Nanobody substitutions against a Paenibacillaceae DUF4325 protein

The target is a DUF4325 domain-containing protein from Paenibacillaceae, possibly just one domain of it. The site is a mostly helical surface with some adjoining loop residues, and the binder is a 121-residue nanobody.

Target sequence: MVVVVQDIVQGCHTNQDGDVVYNEIYQTIIDGQTVTVSFKGVSSVTSSFLNSAFIPLLDRSDLDHVKRNLKFVDSNKSINEMIIRRFKQEEDTIRA

Starting nanobody: QVQLVESGGGLVQAGGSLRLSCAASGFTFSSRNMHWYRQAPGKEREWVAAIESDGSYTHYADSVKGRFTISRDNAKNTVYLQMNSLKPEDTAVYYCNVRIRVSSSRIEHYWGQGTQVTVSS

Predicted structure:
């Protein structure tokens, strides 16, 4: 499954933006299938977006399952660093 | 103030059963998904099970599927873990967990102090 975020949201800034993305992808991830999220046309994301788009997947499966099935393409350094940092924060909180 | 208090742990022989409880306070329990995690000696804490806020869906780690059952009673603000067919590898401290979005940009985890489960062979 491939989701181009700008086909369904105008930006990646708010919890509301993230909720739209979450609702599109969550069932496929929970079913054990891969979702590829494309950031084509997106220059940055916020913690608010990430916290509603991807972190709630951890309410329904473990972190390793999410990391295996959630892929990102058409990204940039800023977006990659935000995503990596946010998932690392979550991992550290769970392991502590 | 959010509080989670686990109980029901103990020593049990392999093949036995235990029922854990987690009493919750300080948040709207009926609106939150609840989780069980466990941490075996020398290992990192790992996810065990989750139940959605209305009890409609449950999710399990592969290692416990078919043996463990998570449930909740929203009238008592309590989540349960029924553990059947226990194995020595289930020996761990079991933690109740809730994840709460406290602002648009911040999610907080809340943990109980844990309850020890020891499964002897």
């Amino acid at each position: 499954m491939v989701v181009v975020v700008q086909d369904i949201v105008q930006g990646c800034h708010t919890n509301q933006d993230g909720d739209v993305v979450y609702n599109e992808i969550y069932q496929t991830i929970i079913d054990g299938q891969t979702v590829t999220v494309s950031f084509k046309g997106v220059s940055s994301v916020t913690s608010s977006f990430l916290n509603s788009a991807f972190i709630p997947l951890l309410d329904r499966s473990d972190l390793d399952h999410v990391k295996r099935n959630l892929k990102f393409v058409d990204s940039n350094k800023s977006i990659n660093e935000m995503i990596i940092r946010r998932f690392k924060q979550e991992e550290d909180t769970i392991r502590a | 103030q959010v509080q989670l208090v686990e109980s029901g742990g103990g020593l049990v022989q392999a093949g036995g059963s235990l029922r854990l409880s987690c009493a919750a306070s300080g948040f709207t329990f009926s609106s939150r998904n609840m989780h069980w995690y466990r941490q075996a000696p020398g290992k990192e804490r790992e996810w065990v099970a989750a139940i959605e806020s209305d009890g409609s869906y449950t999710h399990y780690a592969d290692s416990v599927k078919g043996r463990f059952t998570i449930s909740r009673d929203n009238a008592k603000n309590t989540v349960y873990l029924q553990m059947n067919s226990l194995k020595p590898e289930d020996t761990a401290v079991y933690y109740c967990n809730v994840r709460i979005r406290v602002s648009s940009s911040r999610i907080e985890h809340y943990w109980g102090q844990g309850t020890q489960v020891t499964v002897s062979s």

Numbering runs sequentially along each chain, with no antibody scheme. All structures and binding outcomes here are computational estimates, and none has been measured.

At the start, the nanobody's CDR1 meets target Asp59, CDR2 meets target Arg60, and CDR3 runs past target Asn15, Ser48, Asn51, Ile55 and Glu90. The framework covers target Arg60 to Asp62 and Ile94 to Ala96. Each candidate substitutes nanobody residues in the best design so far, which I call the working design.

Candidate 1 is Glu52→Ile in CDR2, where the glutamate forms a salt bridge with target Arg60. This variant is predicted to be better able to bind, and it becomes the working design. Ile52 packs against Arg60, nanobody Tyr57 gains contact with target Ile30 and Arg60, and target Ser61 trades nanobody Trp47 for His59. Arginine has a greasy stem, and covering it may be worth more than an exposed charge pair.

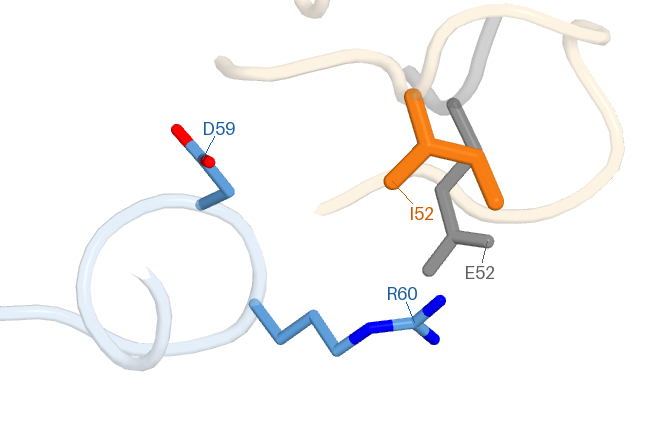
Glu52→Ile beside target Asp59 and Arg60, with the old side chain gray, the new one orange and target residues blue. Here and below, any dashes link polar atoms that lie close in one sampled model; the text counts only contacts that most of the models share.

Candidate 2 is Tyr57→Arg in CDR2. The tyrosine rests on target Ile30 and Arg60 and hydrogen-bonds to the Arg60 backbone. Under this substitution, predicted affinity drops sharply, so tyrosine stays. No reliable binding arrangement emerges, perhaps because the new positive charge repels Arg60.

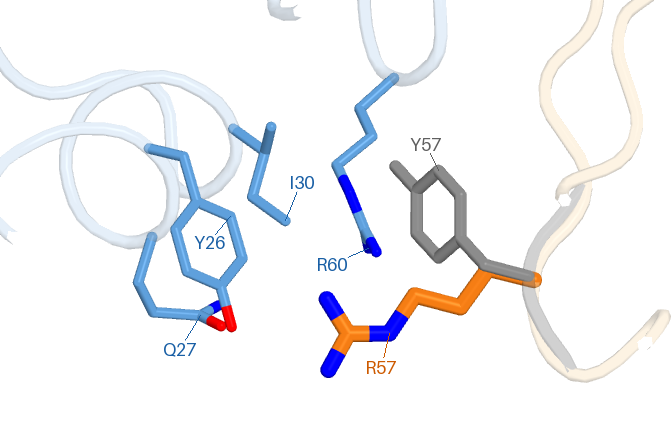
Tyr57→Arg overlaid on the earlier pose, with target Tyr26, Gln27, Ile30 and Arg60.

Candidate 3 is His59→Leu, at a CDR2 residue lying against target Arg60 and Ser61. The modelled complex shows badly impaired binding, and the change is dropped. There is no trustworthy structure to inspect, but leucine is neither flat nor polar and may suit these polar neighbors poorly.

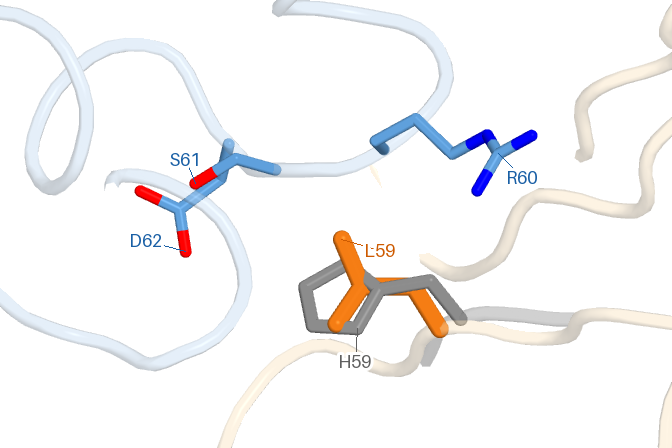
His59→Leu with target Arg60, Ser61 and Asp62.

Candidate 4 is Arg99→His/Ser104→Thr, both in CDR3. Arg99 leans on target Ile55 and forms salt bridges with Asp59 and Glu90, while the Ser104 backbone hydrogen-bonds to target Asn15 and Ser48. The predicted consequence is greatly weakened binding, and neither is kept. The model cannot place the nanobody with confidence. Lost charge pairing is a plausible cause, though this candidate cannot separate the two substitutions.

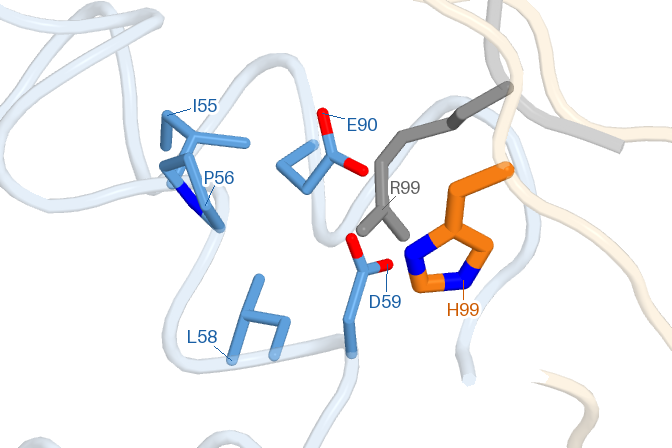
Arg99→His with target Ile55, Asp59 and Glu90.

Candidate 5 is Asn33→Tyr in CDR1, where the asparagine sits against target Asp59 and hydrogen-bonds to it. Against the target, this variant shows a large computed loss in affinity and is discarded. Its placement is uncertain, but a bulky ring probably cannot reproduce that short polar contact.

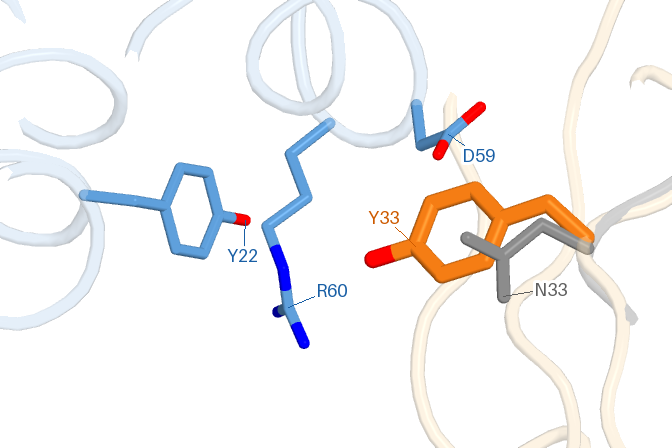
Asn33→Tyr overlaid on the earlier pose, with target Tyr22, Asp59 and Arg60.

Candidate 6 is His59→Gln/Ser104→Thr. The histidine contacts target Arg60 and Ser61, and the serine's backbone bonds to target Asn15 and Ser48. Relative to the working design, the pair greatly weakens the predicted association and is set aside. No dependable complex results. Losing the histidine ring or adding a branch at 104 could each be responsible.

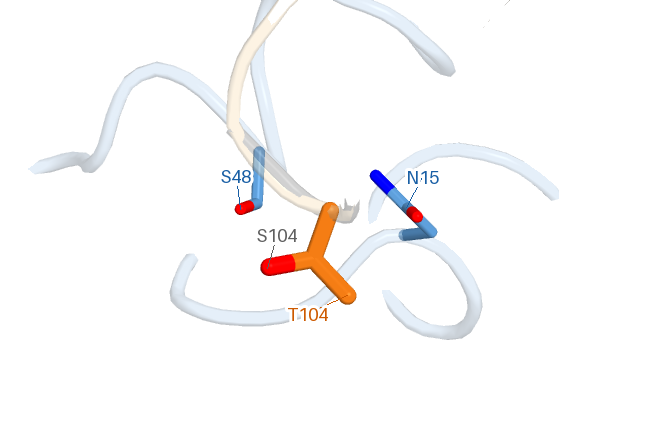
Ser104→Thr with target Asn15 and Ser48.

Candidate 7 is Arg106→Ser, at a CDR3 residue that only grazes target Asn51. The variant is expected to be far less able to bind, so arginine stays. The model finds no convincing fit, and the slight original contact does not explain why. An effect on loop shape or overall charge is possible.

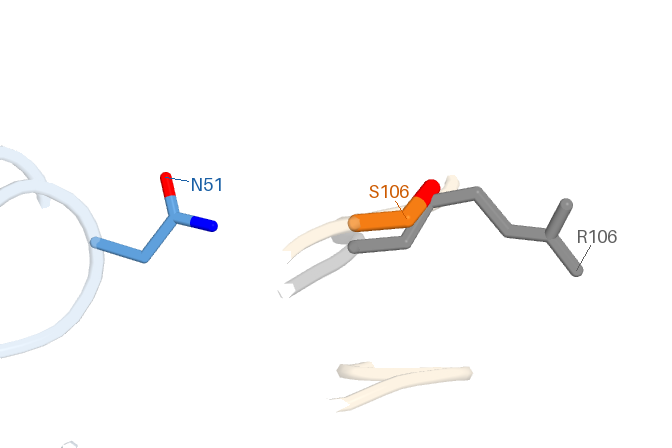
Arg106→Ser overlaid on the earlier pose, with target Asn51.

Candidate 8 is Arg99→Glu/Ile107→Met in CDR3. Arg99 touches target Ile55 and pairs with Asp59 and Glu90, while Ile107 nestles against target Asn51 and Ile55. With these substitutions, computed affinity falls steeply, and both are dropped. The binding geometry is unresolved. Glutamate would face acidic residues, which looks unfavorable, but methionine may contribute too.

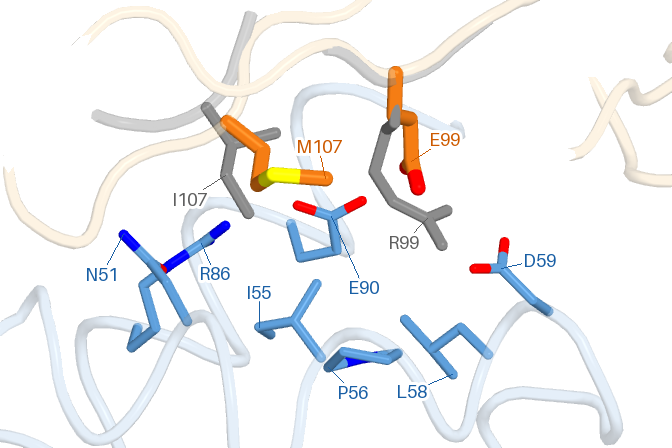
Arg99→Glu/Ile107→Met overlaid on the earlier pose, with target Asn51, Ile55, Asp59 and Glu90.

Candidate 9 is Ser105→Asp in CDR3, where the serine hydrogen-bonds through its backbone to target Asn51. The modelled complex shows improved binding, and Asp105 joins Ile52 in the working design. The backbone bond persists, and framework Arg45 gains a hydrogen bond to the backbone of target Thr93. Aspartate makes no new contact of its own, so the benefit may be indirect, perhaps a steadier loop.

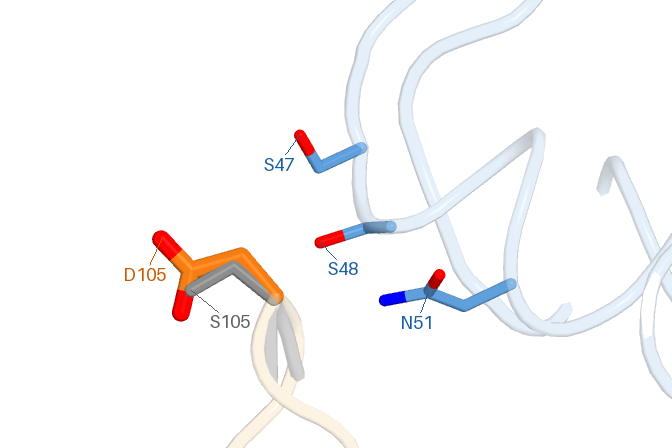
Ser105→Asp with target Ser47, Ser48 and Asn51.

Candidate 10 is Arg99→His/Arg106→Tyr. Arg99 now contacts target Ile55 and pairs with Asp59, while Arg106 just brushes target Asn51. The expected result is much weaker binding, so both arginines remain. No credible complex forms in the model. Each position has already figured in a large predicted loss, and either could matter here.

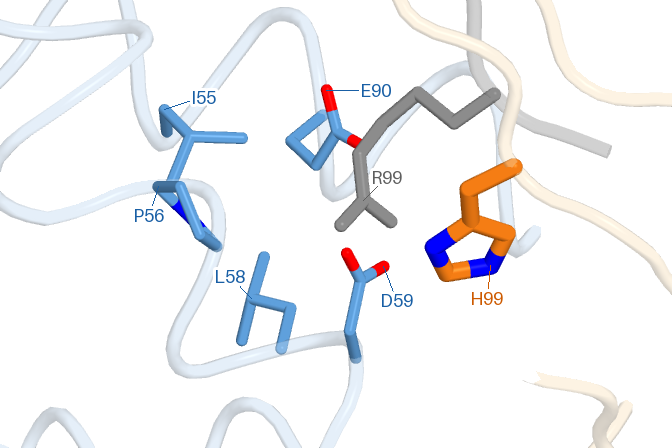
Arg99→His with target Ile55, Pro56, Leu58 and Asp59.

Candidate 11 is Arg99→His alone, replacing the side chain that lies on target Ile55 and salt-bridges to Asp59. The variant shows a large predicted loss in affinity and is not kept. Its position on the target is again uncertain. Histidine is shorter and mostly neutral, so it probably cannot sustain the salt bridge. This substitution could suffice to explain candidates 4 and 10.

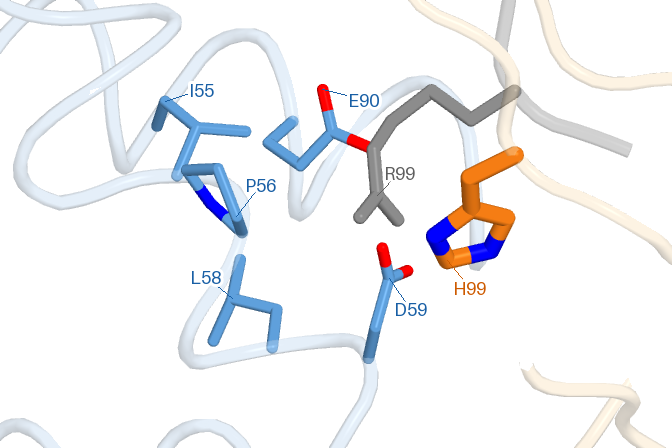
Arg99→His among target Ile55, Asp59 and Glu90.

Candidate 12 is Ser104→Leu/His109→Lys in CDR3. The Ser104 backbone bonds to target Asn15 and Ser48, while His109 hydrogen-bonds to target Glu90 and packs against it and Thr93. Compared with the working design, the computed association is far weaker, and the pair is rejected. With no reliable structure, crowding by leucine and loss of the histidine's fit are both possible explanations.

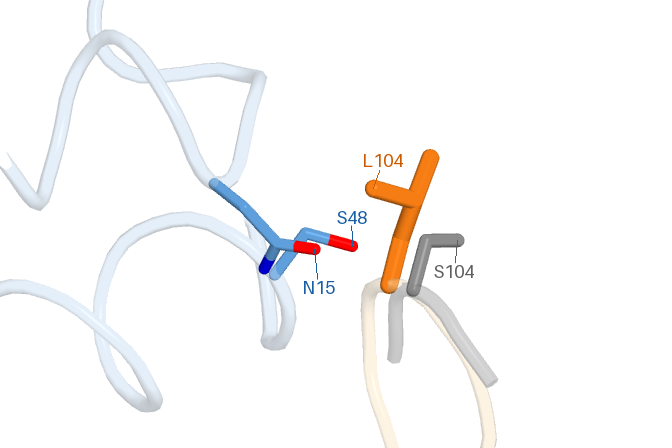
Ser104→Leu overlaid on the earlier pose, with target Asn15 and Ser48.

Candidate 13 is Ile52→Ala, trimming the side chain that lies against target Arg60. This is predicted to leave the nanobody much less able to bind, so isoleucine stays. No well-defined complex emerges. Alanine also lacks the original negative charge, which suggests that isoleucine's advantage comes from filling space and not merely from removing glutamate.

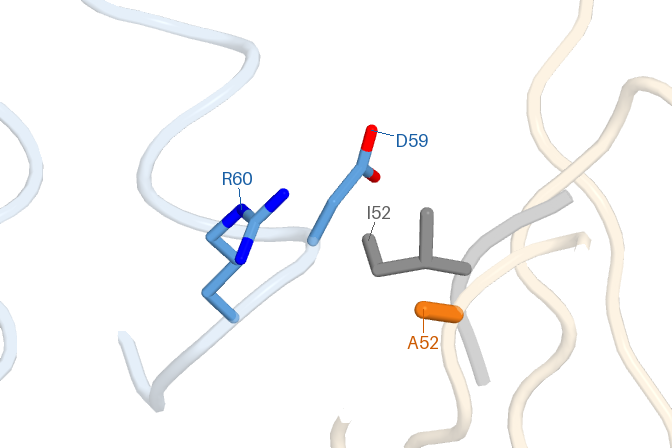
Ile52→Ala with target Asp59 and Arg60.

Candidate 14 is Arg99→Trp, again at the residue touching target Ile55 and paired with Asp59. Modelled affinity moves far downward, and the change is dropped. The nanobody has no dependable placement. Tryptophan offers ample packing surface but no charge, so bulk apparently cannot stand in for arginine.

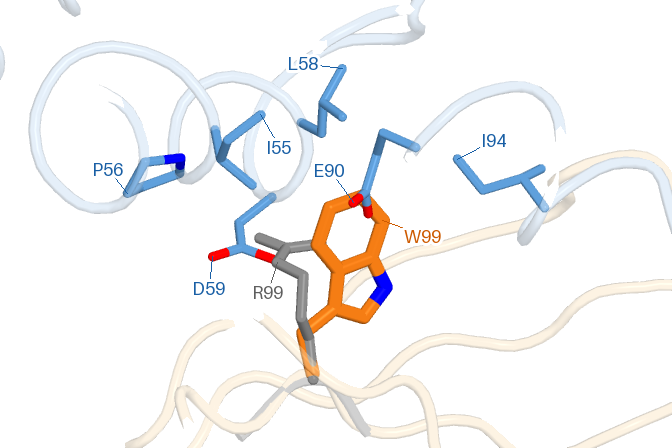
Arg99→Trp overlaid on the earlier pose, with target Ile55, Asp59, Glu90 and Ile94.

Candidate 15 is Asn33→Lys, replacing the CDR1 amide that contacts and hydrogen-bonds to target Asp59. The complex shows severely impaired binding in the prediction, so asparagine stays. No convincing arrangement appears, even though lysine complements aspartate in charge. Taken with the tyrosine result, this suggests that the position needs a short side chain.

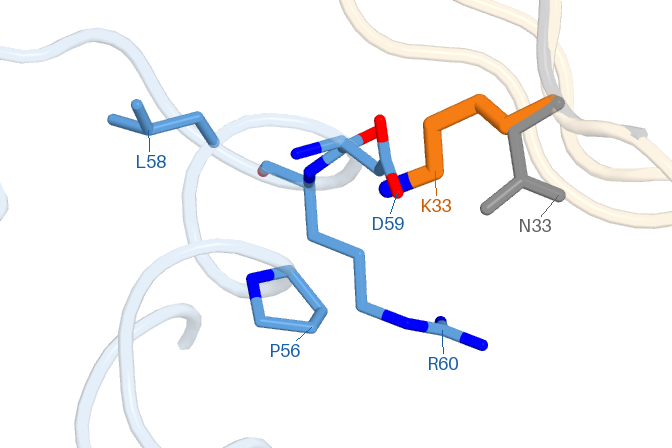
Asn33→Lys overlaid on the earlier pose, with target Leu58, Asp59 and Arg60.

Candidate 16 is Ala50→His/Ile107→Tyr. Ala50 in CDR2 lightly touches target Asp59, and Ile107 sits against target Asn51 and Ile55. The computed consequence is much weaker binding, and neither is carried forward. The model settles on no clear complex. Both substitutions add rings, so crowding at either site is plausible.

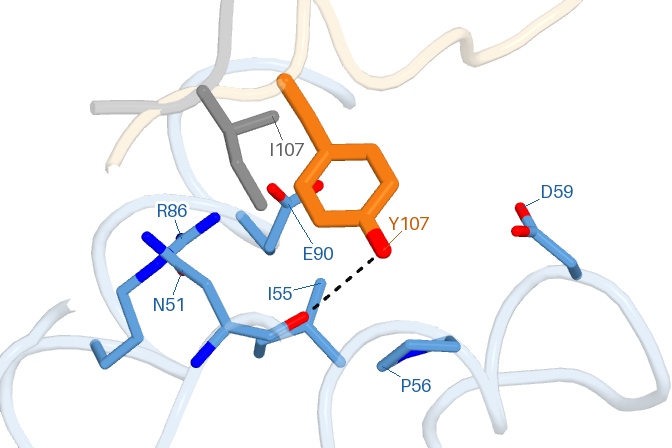
Ile107→Tyr with target Asn51, Ile55, Pro56 and Arg86.

Candidate 17 is Ile52→Tyr/Asp105→His. Ile52 packs against target Arg60, and the Asp105 backbone bonds to target Asn51. This variant shows a large expected loss in affinity and is discarded. Its placement is unreliable. Tyrosine may be too large, or histidine may disturb the CDR3 loop, but neither is tested alone.

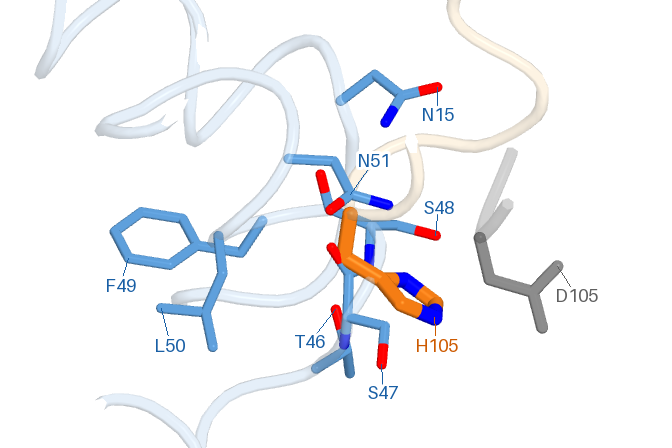
Asp105→His overlaid on the earlier pose, with target Asn15, Ser47, Ser48 and Asn51.

Candidate 18 is Arg99→Leu, at the side chain that rests on target Ile55 and salt-bridges to Asp59. Relative to the working design, it greatly weakens the modelled association, so arginine stays. No trustworthy complex results. Leucine could in principle pack against Ile55, but like histidine and tryptophan it lacks arginine's long reach to a positive charge.

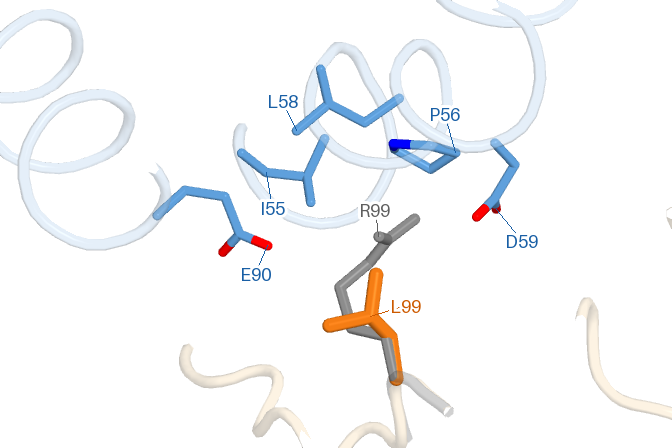
Arg99→Leu overlaid on the earlier pose, with target Ile55, Leu58 and Asp59.

Candidate 19 is Ile52→Leu/Tyr57→Asn in CDR2. Ile52 contacts target Arg60, while Tyr57 lies on target Ile30 and Arg60 and bonds to the Arg60 backbone. The variant is predicted to be far better able to bind, and it becomes the working design. Leu52 now packs against target Asp59, and Asn57 only skims Arg60. Nanobody His59 gives up target Ser61 but gains a hydrogen bond to Arg60, while framework Trp47 picks up contact with both. The pair may let this region seat more snugly, though neither substitution can be credited alone.

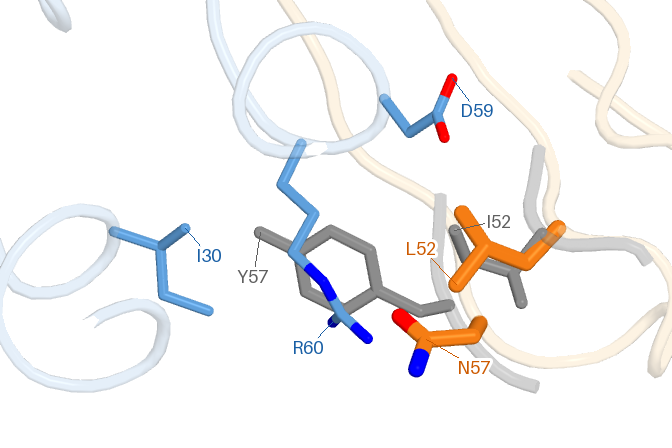
Ile52→Leu/Tyr57→Asn with target Ile30, Asp59 and Arg60.

That makes candidate 19 the best design overall. It differs from the start by Glu52→Leu/Tyr57→Asn/Ser105→Asp and is predicted to bind far better, with a confidently modelled interface.

Final nanobody: QVQLVESGGGLVQAGGSLRLSCAASGFTFSSRNMHWYRQAPGKEREWVAAILSDGSNTHYADSVKGRFTISRDNAKNTVYLQMNSLKPEDTAVYYCNVRIRVSSDRIEHYWGQGTQVTVSS

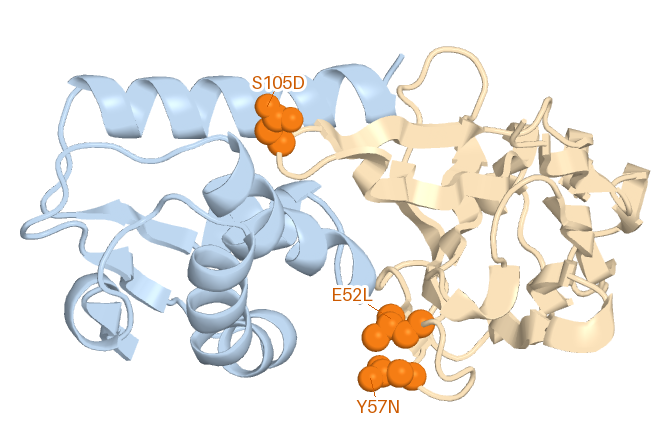
The whole final complex, with the target pale blue, the nanobody pale orange and side chains that differ from the start as orange spheres.

The predictions favor a binder built around target Asp59 and Arg60. Asp59 is best served by the short polar Asn33 and the long, positive Arg99, with His35, Ala50 and Leu52 close around it. Position 52 favors a medium-sized aliphatic side chain. Arg60 suits the rings of Trp47 and His59, and the small, neutral Asn57 works nearby, at least alongside Leu52.

Along CDR3, the predictions favor Asp105 and keeping Arg106, although contacts explain neither preference. Ser104 bonds to target Asn15 and Ser48, Ile107 covers target Asn51 and Ile55, and His109 meets target Glu90. These three were changed only in pairs, so their individual requirements are less certain. Framework Tyr37 and Trp111 against target Ile94, and Glu44 against target Arg95, complete the modelled interface but were never varied.

The changes to avoid, on these predictions, are replacing Arg99, putting a long or bulky residue at 33, shrinking 52 to alanine, and introducing arginine at 57, leucine at 59 or serine at 106.